Mutating an antibody Fv against a bacterial Nudix hydrolase domain-containing protein

The target Nudix hydrolase domain-containing protein: MAHITRGEAEDRLATWSRREIDNSDGRLRASAVAITVIHRAGVPGIWVLKRPASMRNHAAQFALPGGRLDPGETARGAALRELDEELGIALGDDAVVGVLDDYETRSGYLMTPIVCWVDGDPEITPNPDEVQNVFFVTFNDLAAAPRFISIAESDRPVIQLPIANSLVHAPTAAVIYQFAQVVLAGLKTRVYDLEQPVFAWK

The starting Fv, heavy chain (HC) and light chain (LC), each numbered sequentially: VH: QVQLQQSGAELARPGASVKLSCKASGYTFTDYWMQWLKQRPGQGLEWIGAIFPYSGNTKFTQKFKDKATLTADKSSTTAYMQLSSLASEDSAVYYCARRDLPTIVIAYWGQGTTLTVSS VL: QAVVTQESALTTSPGETVTLTCRSSTGAVKSYEAVNWVQEKPDHLFTGLIGGMDNRFPGVPARFSGSLIGDKAALIITGAQTEDEAIYFCALQGEDYTVFGGGTKLTVL

The predicted pose of the binder on its target:
């Protein structure tokens, strides 16, 4: 994987024509997730969380930091607030380098991915009610080939990523895949047509 | 039930190569990373690396990057580890293992393959 | 790379509570780190016990628990039994690595 600087990531995101879902009628529950780039001993990567088993079924246990927007809140504001609540770090607006495509979940959420960039390895204090483990997934790990499978319930392929020593599913896998393709590899990949496993539809 | 069946003991000369196998059953072979580990007599465990059988992607501890080659055959649900340029320090018991996803316990272990490198 | 340190040997008696510890050379073990505990019995019989710090694998007896105590990960055996005599390895798991300690030989007399 080629080295990507913060400036290169900003440039690629600044020219990205993000897909924005019109939710003015409130059909979907608005949410945001944070793709948070950190650098551990000079090695760039992102945080991926394992949720406590008691919160979700085991196949939905890997996630990005994030949650629903509060009333009147922006997606950017929600992503930064959720980082603080879930990981105990307070990032300012200057950490945000861009926004990727909105993704509509089968469960009725509009998910907006916010890309944050930290040049170091900040100390975190994860909230044990929300976070069991934190995995550092390197940019090199994100070059791993995705798996696309067919399911009987949909004409759309389901994406899976072999990261976090596991197999991560959509929606999380779709969002991470777009980050790797667009930001890290400079490609024009869209993920809105990727399907979610049936266990995630409720 | 998950089962990992490893190939039998190997005797090799210094400088040779050997290919160890790990046959998986009782689960979808292509859904899980397969781990490889080394245990020398009187020493602890060393993690060699892992392979994702679906794609063939691999990860290695640095010291094993030039020693071990990991492959997988999806049709036979068998993972392989080839060890090259064998030396006396390669004499050990080698294990394949798989994690349980919910607990991330290294839950399932092969029985081990003993490799003896001697002249 | 991190060095993981464990007690070389511990002795306990049936019914007693014993605590095995796991220390990292790079600093305090964090509550969110993926720590694994594995049991080795004679003839290279390995059994995974604990993952992710404190998640017990199904079927592992409830007397085994994982926790963080101060700067160290710990395996606690509450009410040790003679069958628990074994070598116990801890491991720190990352995305691209797993580092094992040297193992603790537990004797139950």
């Amino acid at each position: 994987m080629a080295h990507i600087t913060r400036g290169e990531a900003e440039d690629r995101l600044a020219t990205w024509s993000r897909r924005e879902i019109d939710n003015s009628d409130g059909r979907l529950r608005a949410s945001a997730v944070a793709i948070t780039v950190i650098h551990r001993a000079g090695v760039p990567g992102i945080w991926v969380l394992k949720r406590p088993a008691s919160m979700r079924n085991h196949a939905a246990q890997f996630a990005l930091p994030g949650g629903r927007l509060d009333p009147g809140e922006t997606a950017r504001g929600a992503a930064l607030r959720e980082l603080d609540e879930e990981l105990g770090i307070a990032l300012g607006d200057d950490a945000v380098v861009g926004v990727l495509d909105d993704y509509e979940t089968r469960s009725g959420y509009l998910m907006t991915p916010i890309v944050c960039w930290v040049d170091g390895d900040p100390e975190i204090t994860p909230n044990p009610d929300e976070v069991q483990n934190v995995f550092f997934v390197t940019f090199n790990d994100l070059a791993a080939a995705p798996r696309f499978i067919s399911i009987a319930e949909s004409d759309r392929p389901v994406i899976q990523l072999p990261i976090a020593n596991s197999l991560v599913h959509a929606p999380t896998a779709a969002v991470i895949y777009q980050f790797a393709q667009v930001v890290l590899a400079g490609l024009k990949t869209r993920v809105y047509d990727l399907e979610q496993p049936v266990f995630a539809w409720k | 039930q998950v089962q990992l069946q490893q190939s039998g003991a190997e005797l090799a000369r210094p400088g040779a190569s050997v290919k160890l196998s790990c046959k998986a059953s009782g689960y979808t072979f292509t859904d899980y990373w397969m781990q490889w580990l080394k245990q020398r007599p009187g020493q602890g465990l060393e993690w060699i690396g892992a392979i994702f059988p679906y794609s063939g992607n691999t990860k290695f501890t640095q010291k094993f990057k030039d020693k071990a080659t990991l492959t997988a055959d999806k049709s036979s649900t068998t993972a392989y580890m080839q060890l090259s340029s064998l030396a006396s320090e390669d004499s050990a018991v080698y294990y394949c293992a798989r994690r349980d996803l919910p607990t991330i316990v290294i839950a399932y272990w092969g029985q081990g393959t003993t490799l003896t490198v001697s002249s | 790379q991190a060095v993981v340190t464990q007690e070389s040997a511990l002795t306990t008696s049936p019914g007693e509570t014993v605590t095995l510890t796991c220390r990292s050379s790079t600093g305090a073990v964090k509550s969110y780190e993926a720590v694994n505990w594995v049991q080795e019995k004679p003839d290279h019989l390995f059994t995974g016990l604990i993952g992710g710090m404190d998640n017990r694998f199904p079927g592992v007896p409830a007397r085994f628990s994982g926790s963080l105590i101060g700067d160290k990960a710990a395996l606690i055996i509450t009410g040790a039994q003679t069958e628990d005599e074994a070598i116990y390895f801890c491991a720190l798991q990352g995305e691209d690595y797993t580092v094992f300690g040297g193992g603790t030989k537990l004797t139950v007399l």

All structures and binding effects here are computed, and only experiments could confirm them.

Trial 1 applies LC N55S/D96E to the starting design, our first reference, and is predicted to be binding-neutral. In CDR-L2, S55 turns a faint contact with target Q132 into a hydrogen bond. In CDR-L3, E96 escapes the like charge of target D141 and grazes V43 and T138, but LC G94 loses its backbone bond to target N165. Neither mutation is kept.

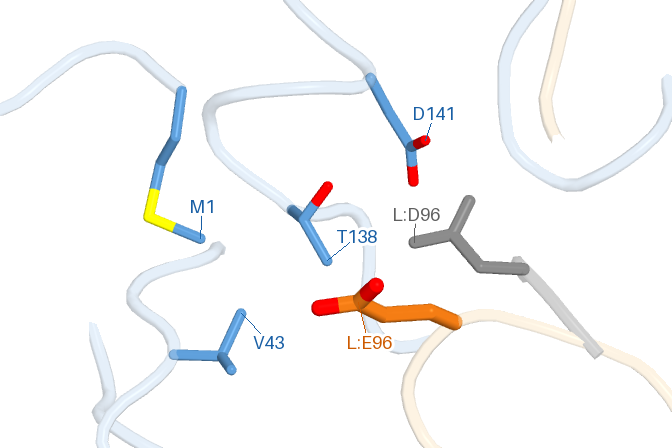
LC D96E near target V43, T138 and D141, with the old side chain gray, the new one orange and target residues blue. The close-ups each come from a single predicted structure, whose polar contacts are dashed; a bond that most other predictions lack is treated as absent in the text.

With LC D96T alone, the modelled hold on the target loosens sharply. Removing an acid beside target D141 sounds helpful, yet the variant cannot be placed reliably, so there are no new contacts to explain the loss. D96 stays.

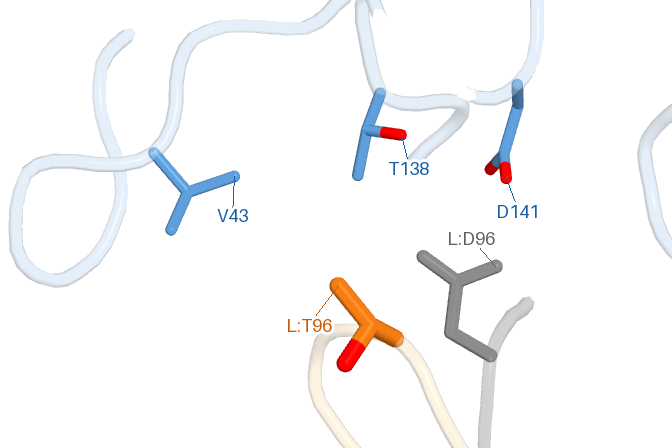
LC D96T with target V43, T138 and D141.

The computed call for HC P102E is a large gain. This CDR-H3 proline offers only a backbone hydrogen bond to target K50. Glutamate keeps it and adds a backbone bond to target Q132, a salt bridge with R56 and a hydrogen bond to Q61. The charge pairing may help, as may freeing the backbone from proline's ring. This becomes the reference.

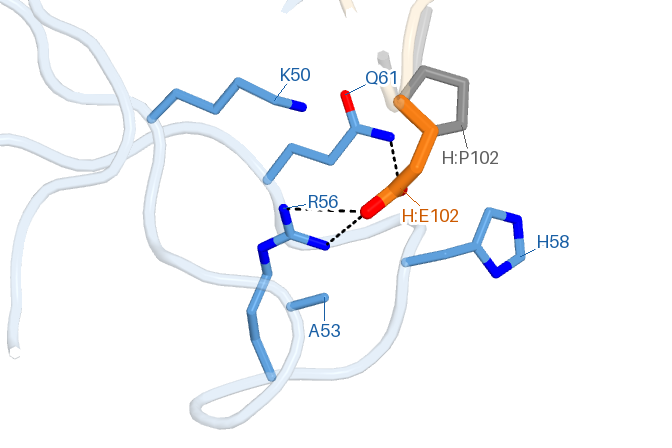
HC P102E with target K50, R56 and Q61.

Predicted affinity after LC Q93Y comes out lower. Neither side chain makes steady contact with the target, but the neighboring LC G94 loses its bond to target N165 and LC E95 stops resting against D141. The bulky ring probably disturbs CDR-L3 indirectly, so Q93 is retained.

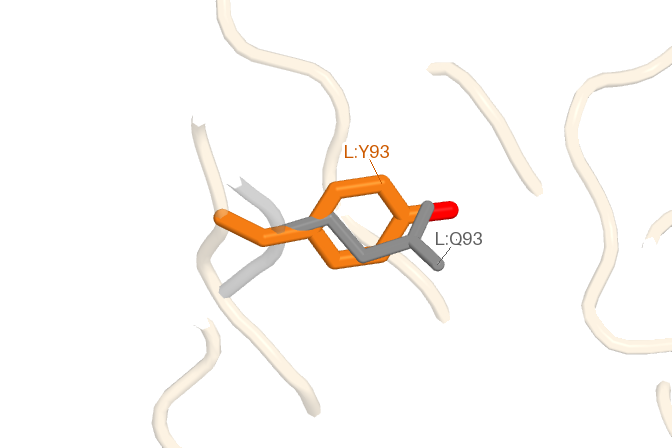
LC Q93Y, with no target residue near enough to draw.

Next is HC S55V with LC E95D, and modelled affinity rises relative to the reference. V55 brushes target P146 from CDR-H2, where serine had no steady contact. The shorter D95 keeps its backbone partner, target A164, and nestles against V137, though it gives up bonds to N165 and remains near D141. HC K59 also gains a salt bridge to target D141, and HC W33 a bond to the S166 backbone. Both mutations go forward, with the credit unresolved.

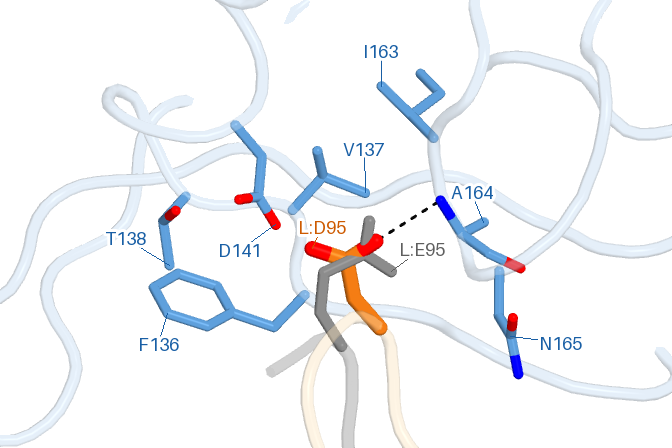
LC E95D with target V137, D141, A164 and N165.

Applied to that reference, HC Y54G with LC A34N favors binding in the prediction. Glycine gives up tyrosine's packing against target R147, but HC F52 now meets that arginine and HC V55 reaches target A145. In CDR-L1, N34 trades alanine's contact with target F135 for a hydrogen bond to the V134 backbone, a natural partner for an amide. Either change could be responsible, and the pair makes the new reference.

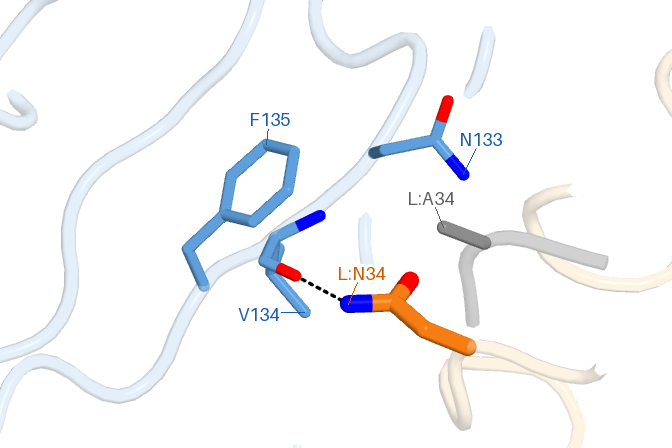
LC A34N with target N133, V134 and F135.

With HC N57W and LC D96W present, the expected grip weakens greatly. W57 lies against target A145 and P162, which asparagine only skimmed, and bonds to the A145 backbone. W96 merely grazes target F136 and T138, while HC R99 loses its bond to target A164. Both are discarded. Since threonine also fared badly at LC 96 and glutamate was tolerated, I suspect that position prefers an acid, though W57 may share the blame.

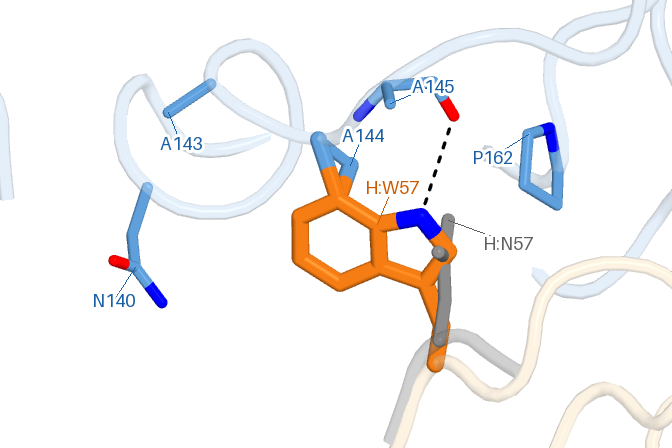
HC N57W with target A144, A145 and P162.

For HC T30H with LC N34I, the computed verdict is no change. H30 in CDR-H1 keeps the bond to target R147, which runs through its backbone and so needs no particular side chain. I34 swaps the hydrogen bond to target V134 for packing against N133 and F135, apparently a fair exchange. The reference stands.

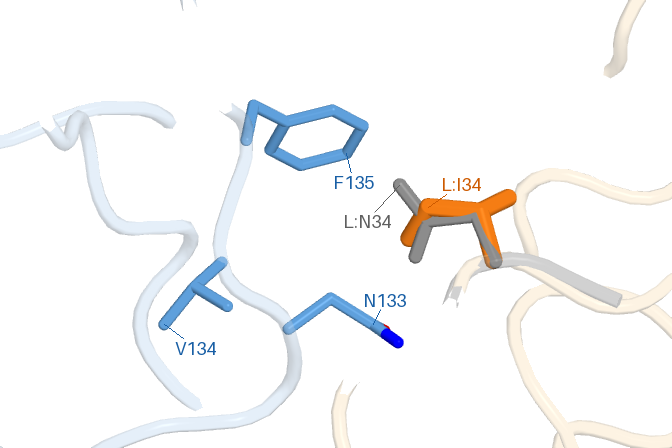
LC N34I with target N133, V134 and F135.

Following HC R99L/E102L, predicted affinity is about unchanged. L99 loses arginine's bond to the target A164 backbone and only brushes N165. L102 makes backbone bonds to target K50 and Q132 and leans on H58. By now the reference E102 no longer shows its R56 salt bridge, so the earlier gain may owe more to removing proline than to adding charge. Neither leucine is adopted.

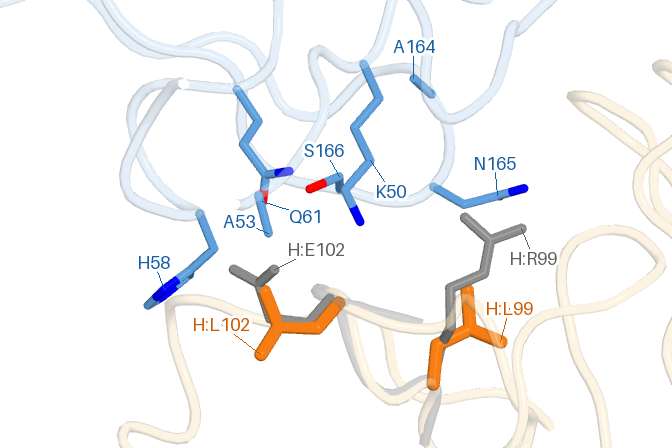
HC R99L/E102L with target K50, H58, A164 and N165.

The variant HC D31A/V55M has lower computed affinity than the reference. Alanine cannot make the CDR-H1 aspartate's salt bridge with target R147 and only skims L167. M55 still meets target R147 but shifts from A145 to P146, and HC F52 loses touch with R147. The missing salt bridge is a plausible cause, although it is not tested alone. Both mutations are dropped.

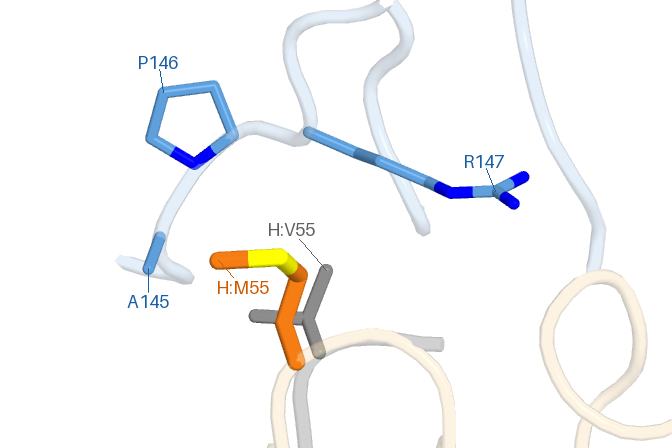
HC V55M with target A145, P146 and R147.

Applying HC D31G with LC Y32R is predicted to disfavor binding. The R147 salt bridge disappears again. In CDR-L1, R32 adds hydrogen bonds around target Q132 to V134 but loses tyrosine's contacts with W47 and I124, a greasy patch that probably suits a ring better. LC K30 also leaves its partner, target E123, and ends up near the like-charged R40. The reference is kept.

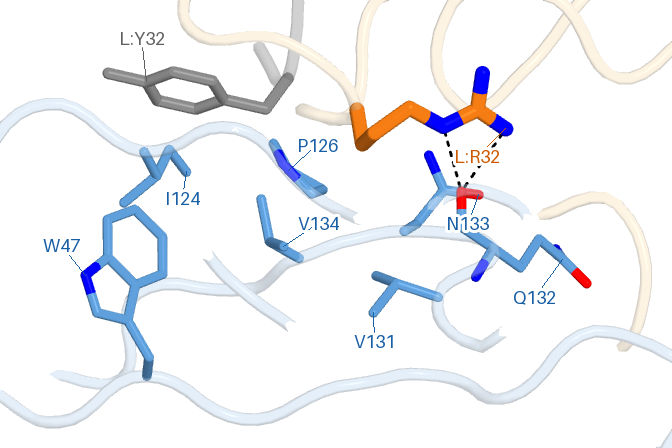
LC Y32R with target W47, I124, P126, Q132 and V134.

With HC I104V, the modelled grip holds steady. The smaller CDR-H3 side chain loses target N133 but still rests on F135, suggesting that the nonpolar contact is the more useful one. I104 remains.

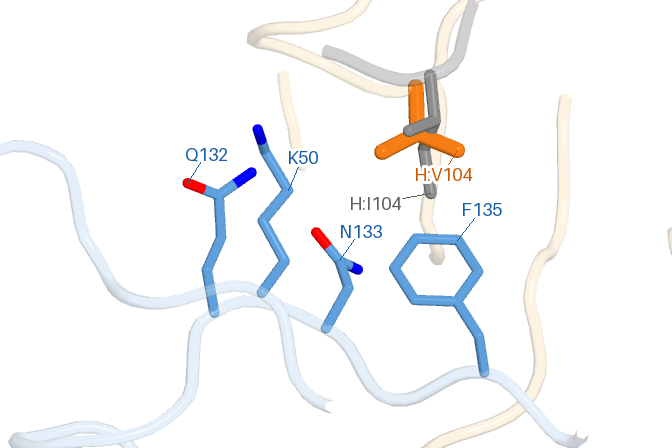
HC I104V with target N133 and F135.

The predicted call for HC N57I/L101V is a draw. I57 settles against target A144, where asparagine had only a light touch. V101 in CDR-H3 gives up leucine's backbone bond to target K50 and its contact with S166, and meets F62 instead. These positions seem to have some latitude, unless the effects cancel. Neither mutation is carried on.

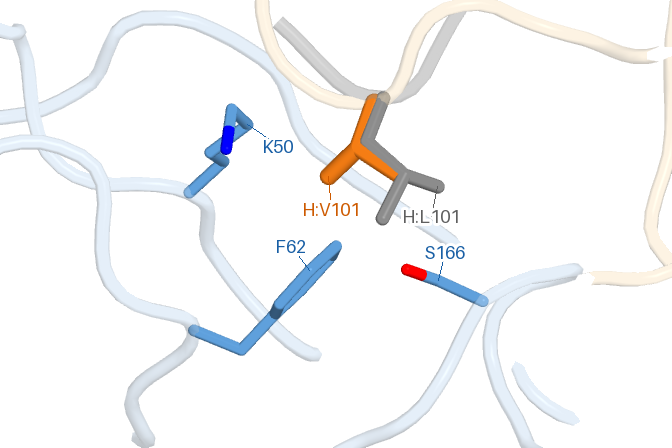
HC L101V with target K50, F62 and S166.

Computed affinity after HC F52L with LC D95L turns out lower. L52 retains target P162 but loses R147 and L167. In the current reference, D95 lies along target F136 to T138 and hydrogen-bonds to both the side chain and backbone of T138. Leucine reaches target V43 and F136 but cannot replace those bonds, and shedding the like charge near D141 does not rescue the pair. Both are rejected.

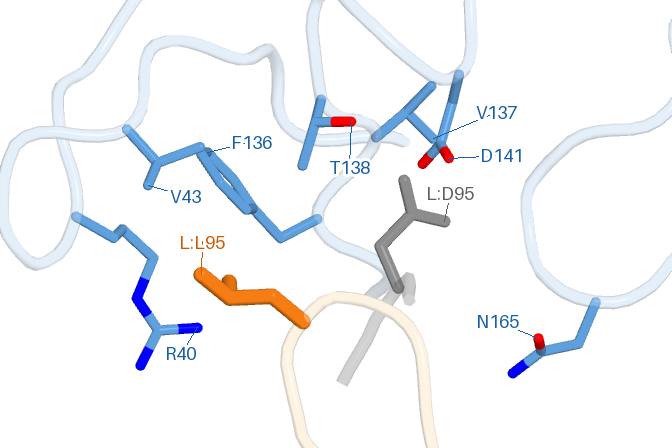
LC D95L with target V43, F136, T138 and D141.

At the same positions, HC F52H with LC D95E also decreases modelled affinity. Histidine keeps target P162 and L167 but loses R147. The longer glutamate bonds to the target A164 and N165 backbone instead of T138, and the salt bridge from HC K59 to target D141 goes. Side-chain length may matter at LC 95, though HC 52 changes in both of these trials. F52 and D95 stay.

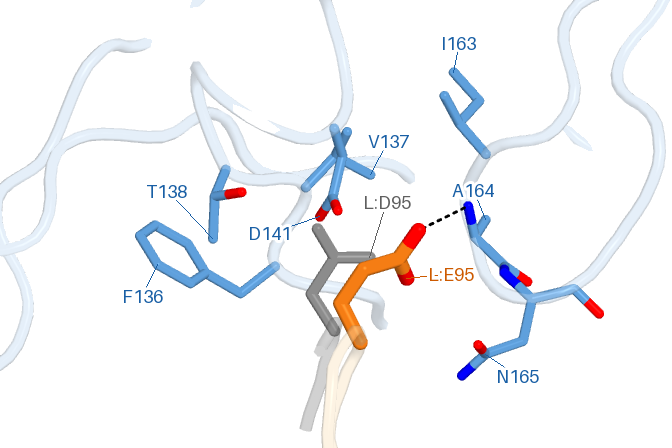
LC D95E with target T138, D141, A164 and N165.

Applied to the reference, LC Y32W/N55S is predicted to leave binding much as it is. Tryptophan covers the same target W47, I124, P126 and V134 as tyrosine, supporting the idea that this patch suits an aromatic. S55 loses asparagine's hydrogen bond to target N133 with no evident net cost. The reference is unchanged.

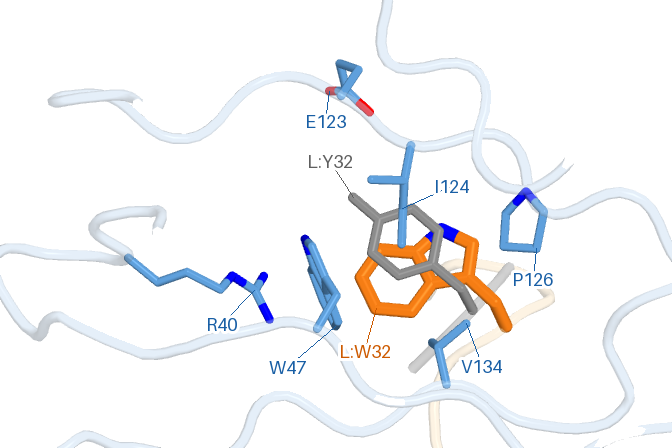
LC Y32W with target W47, I124, P126 and V134.

The best design carries HC Y54G/S55V/P102E and LC A34N/E95D. It has a confidently modelled interface and is predicted to bind far better than the start: VH: QVQLQQSGAELARPGASVKLSCKASGYTFTDYWMQWLKQRPGQGLEWIGAIFPGVGNTKFTQKFKDKATLTADKSSTTAYMQLSSLASEDSAVYYCARRDLETIVIAYWGQGTTLTVSS VL: QAVVTQESALTTSPGETVTLTCRSSTGAVKSYENVNWVQEKPDHLFTGLIGGMDNRFPGVPARFSGSLIGDKAALIITGAQTEDEAIYFCALQGDDYTVFGGGTKLTVL

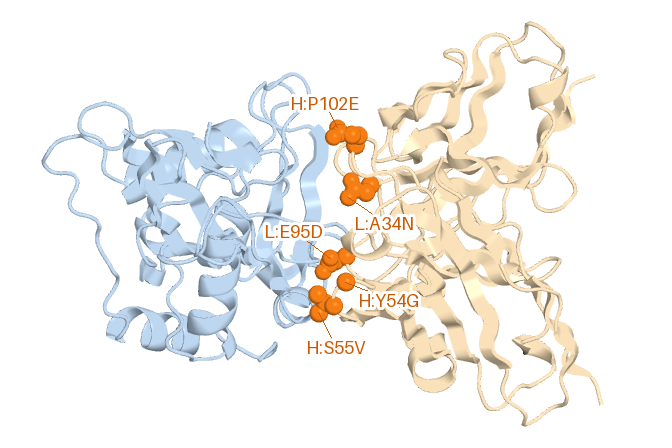
The final complex, with the target pale blue, the binder pale orange and the side chains that differ from the start as orange spheres.

For this target, the predictions favor an acid at HC 31 facing target R147, phenylalanine at HC 52 across R147, P162 and L167, and an aromatic at LC 32 over W47, I124, P126 and V134. They also favor aspartate at LC 95 beside target T138 and an acid at LC 96. Most of these preferences are inferred from paired mutations. The clearest single gain is replacing proline with glutamate at HC 102, where backbone bonding may count for more than charge.

The favored design also has glycine and valine at HC 54 and 55, and keeps HC W33 against target P162, N165 and S166. Salt bridges join HC K59 to target D141, LC K30 to target E123, and LC E33 to target R40. Either isoleucine or valine at HC 104 serves target F135, and LC 34 appears to accept asparagine or isoleucine.

The predictions discourage tyrosine at LC 93, threonine at LC 96 and, less certainly, tryptophan at LC 96 or arginine at LC 32. They also argue against stripping the CDR-L3 acids simply because target D141 is close by.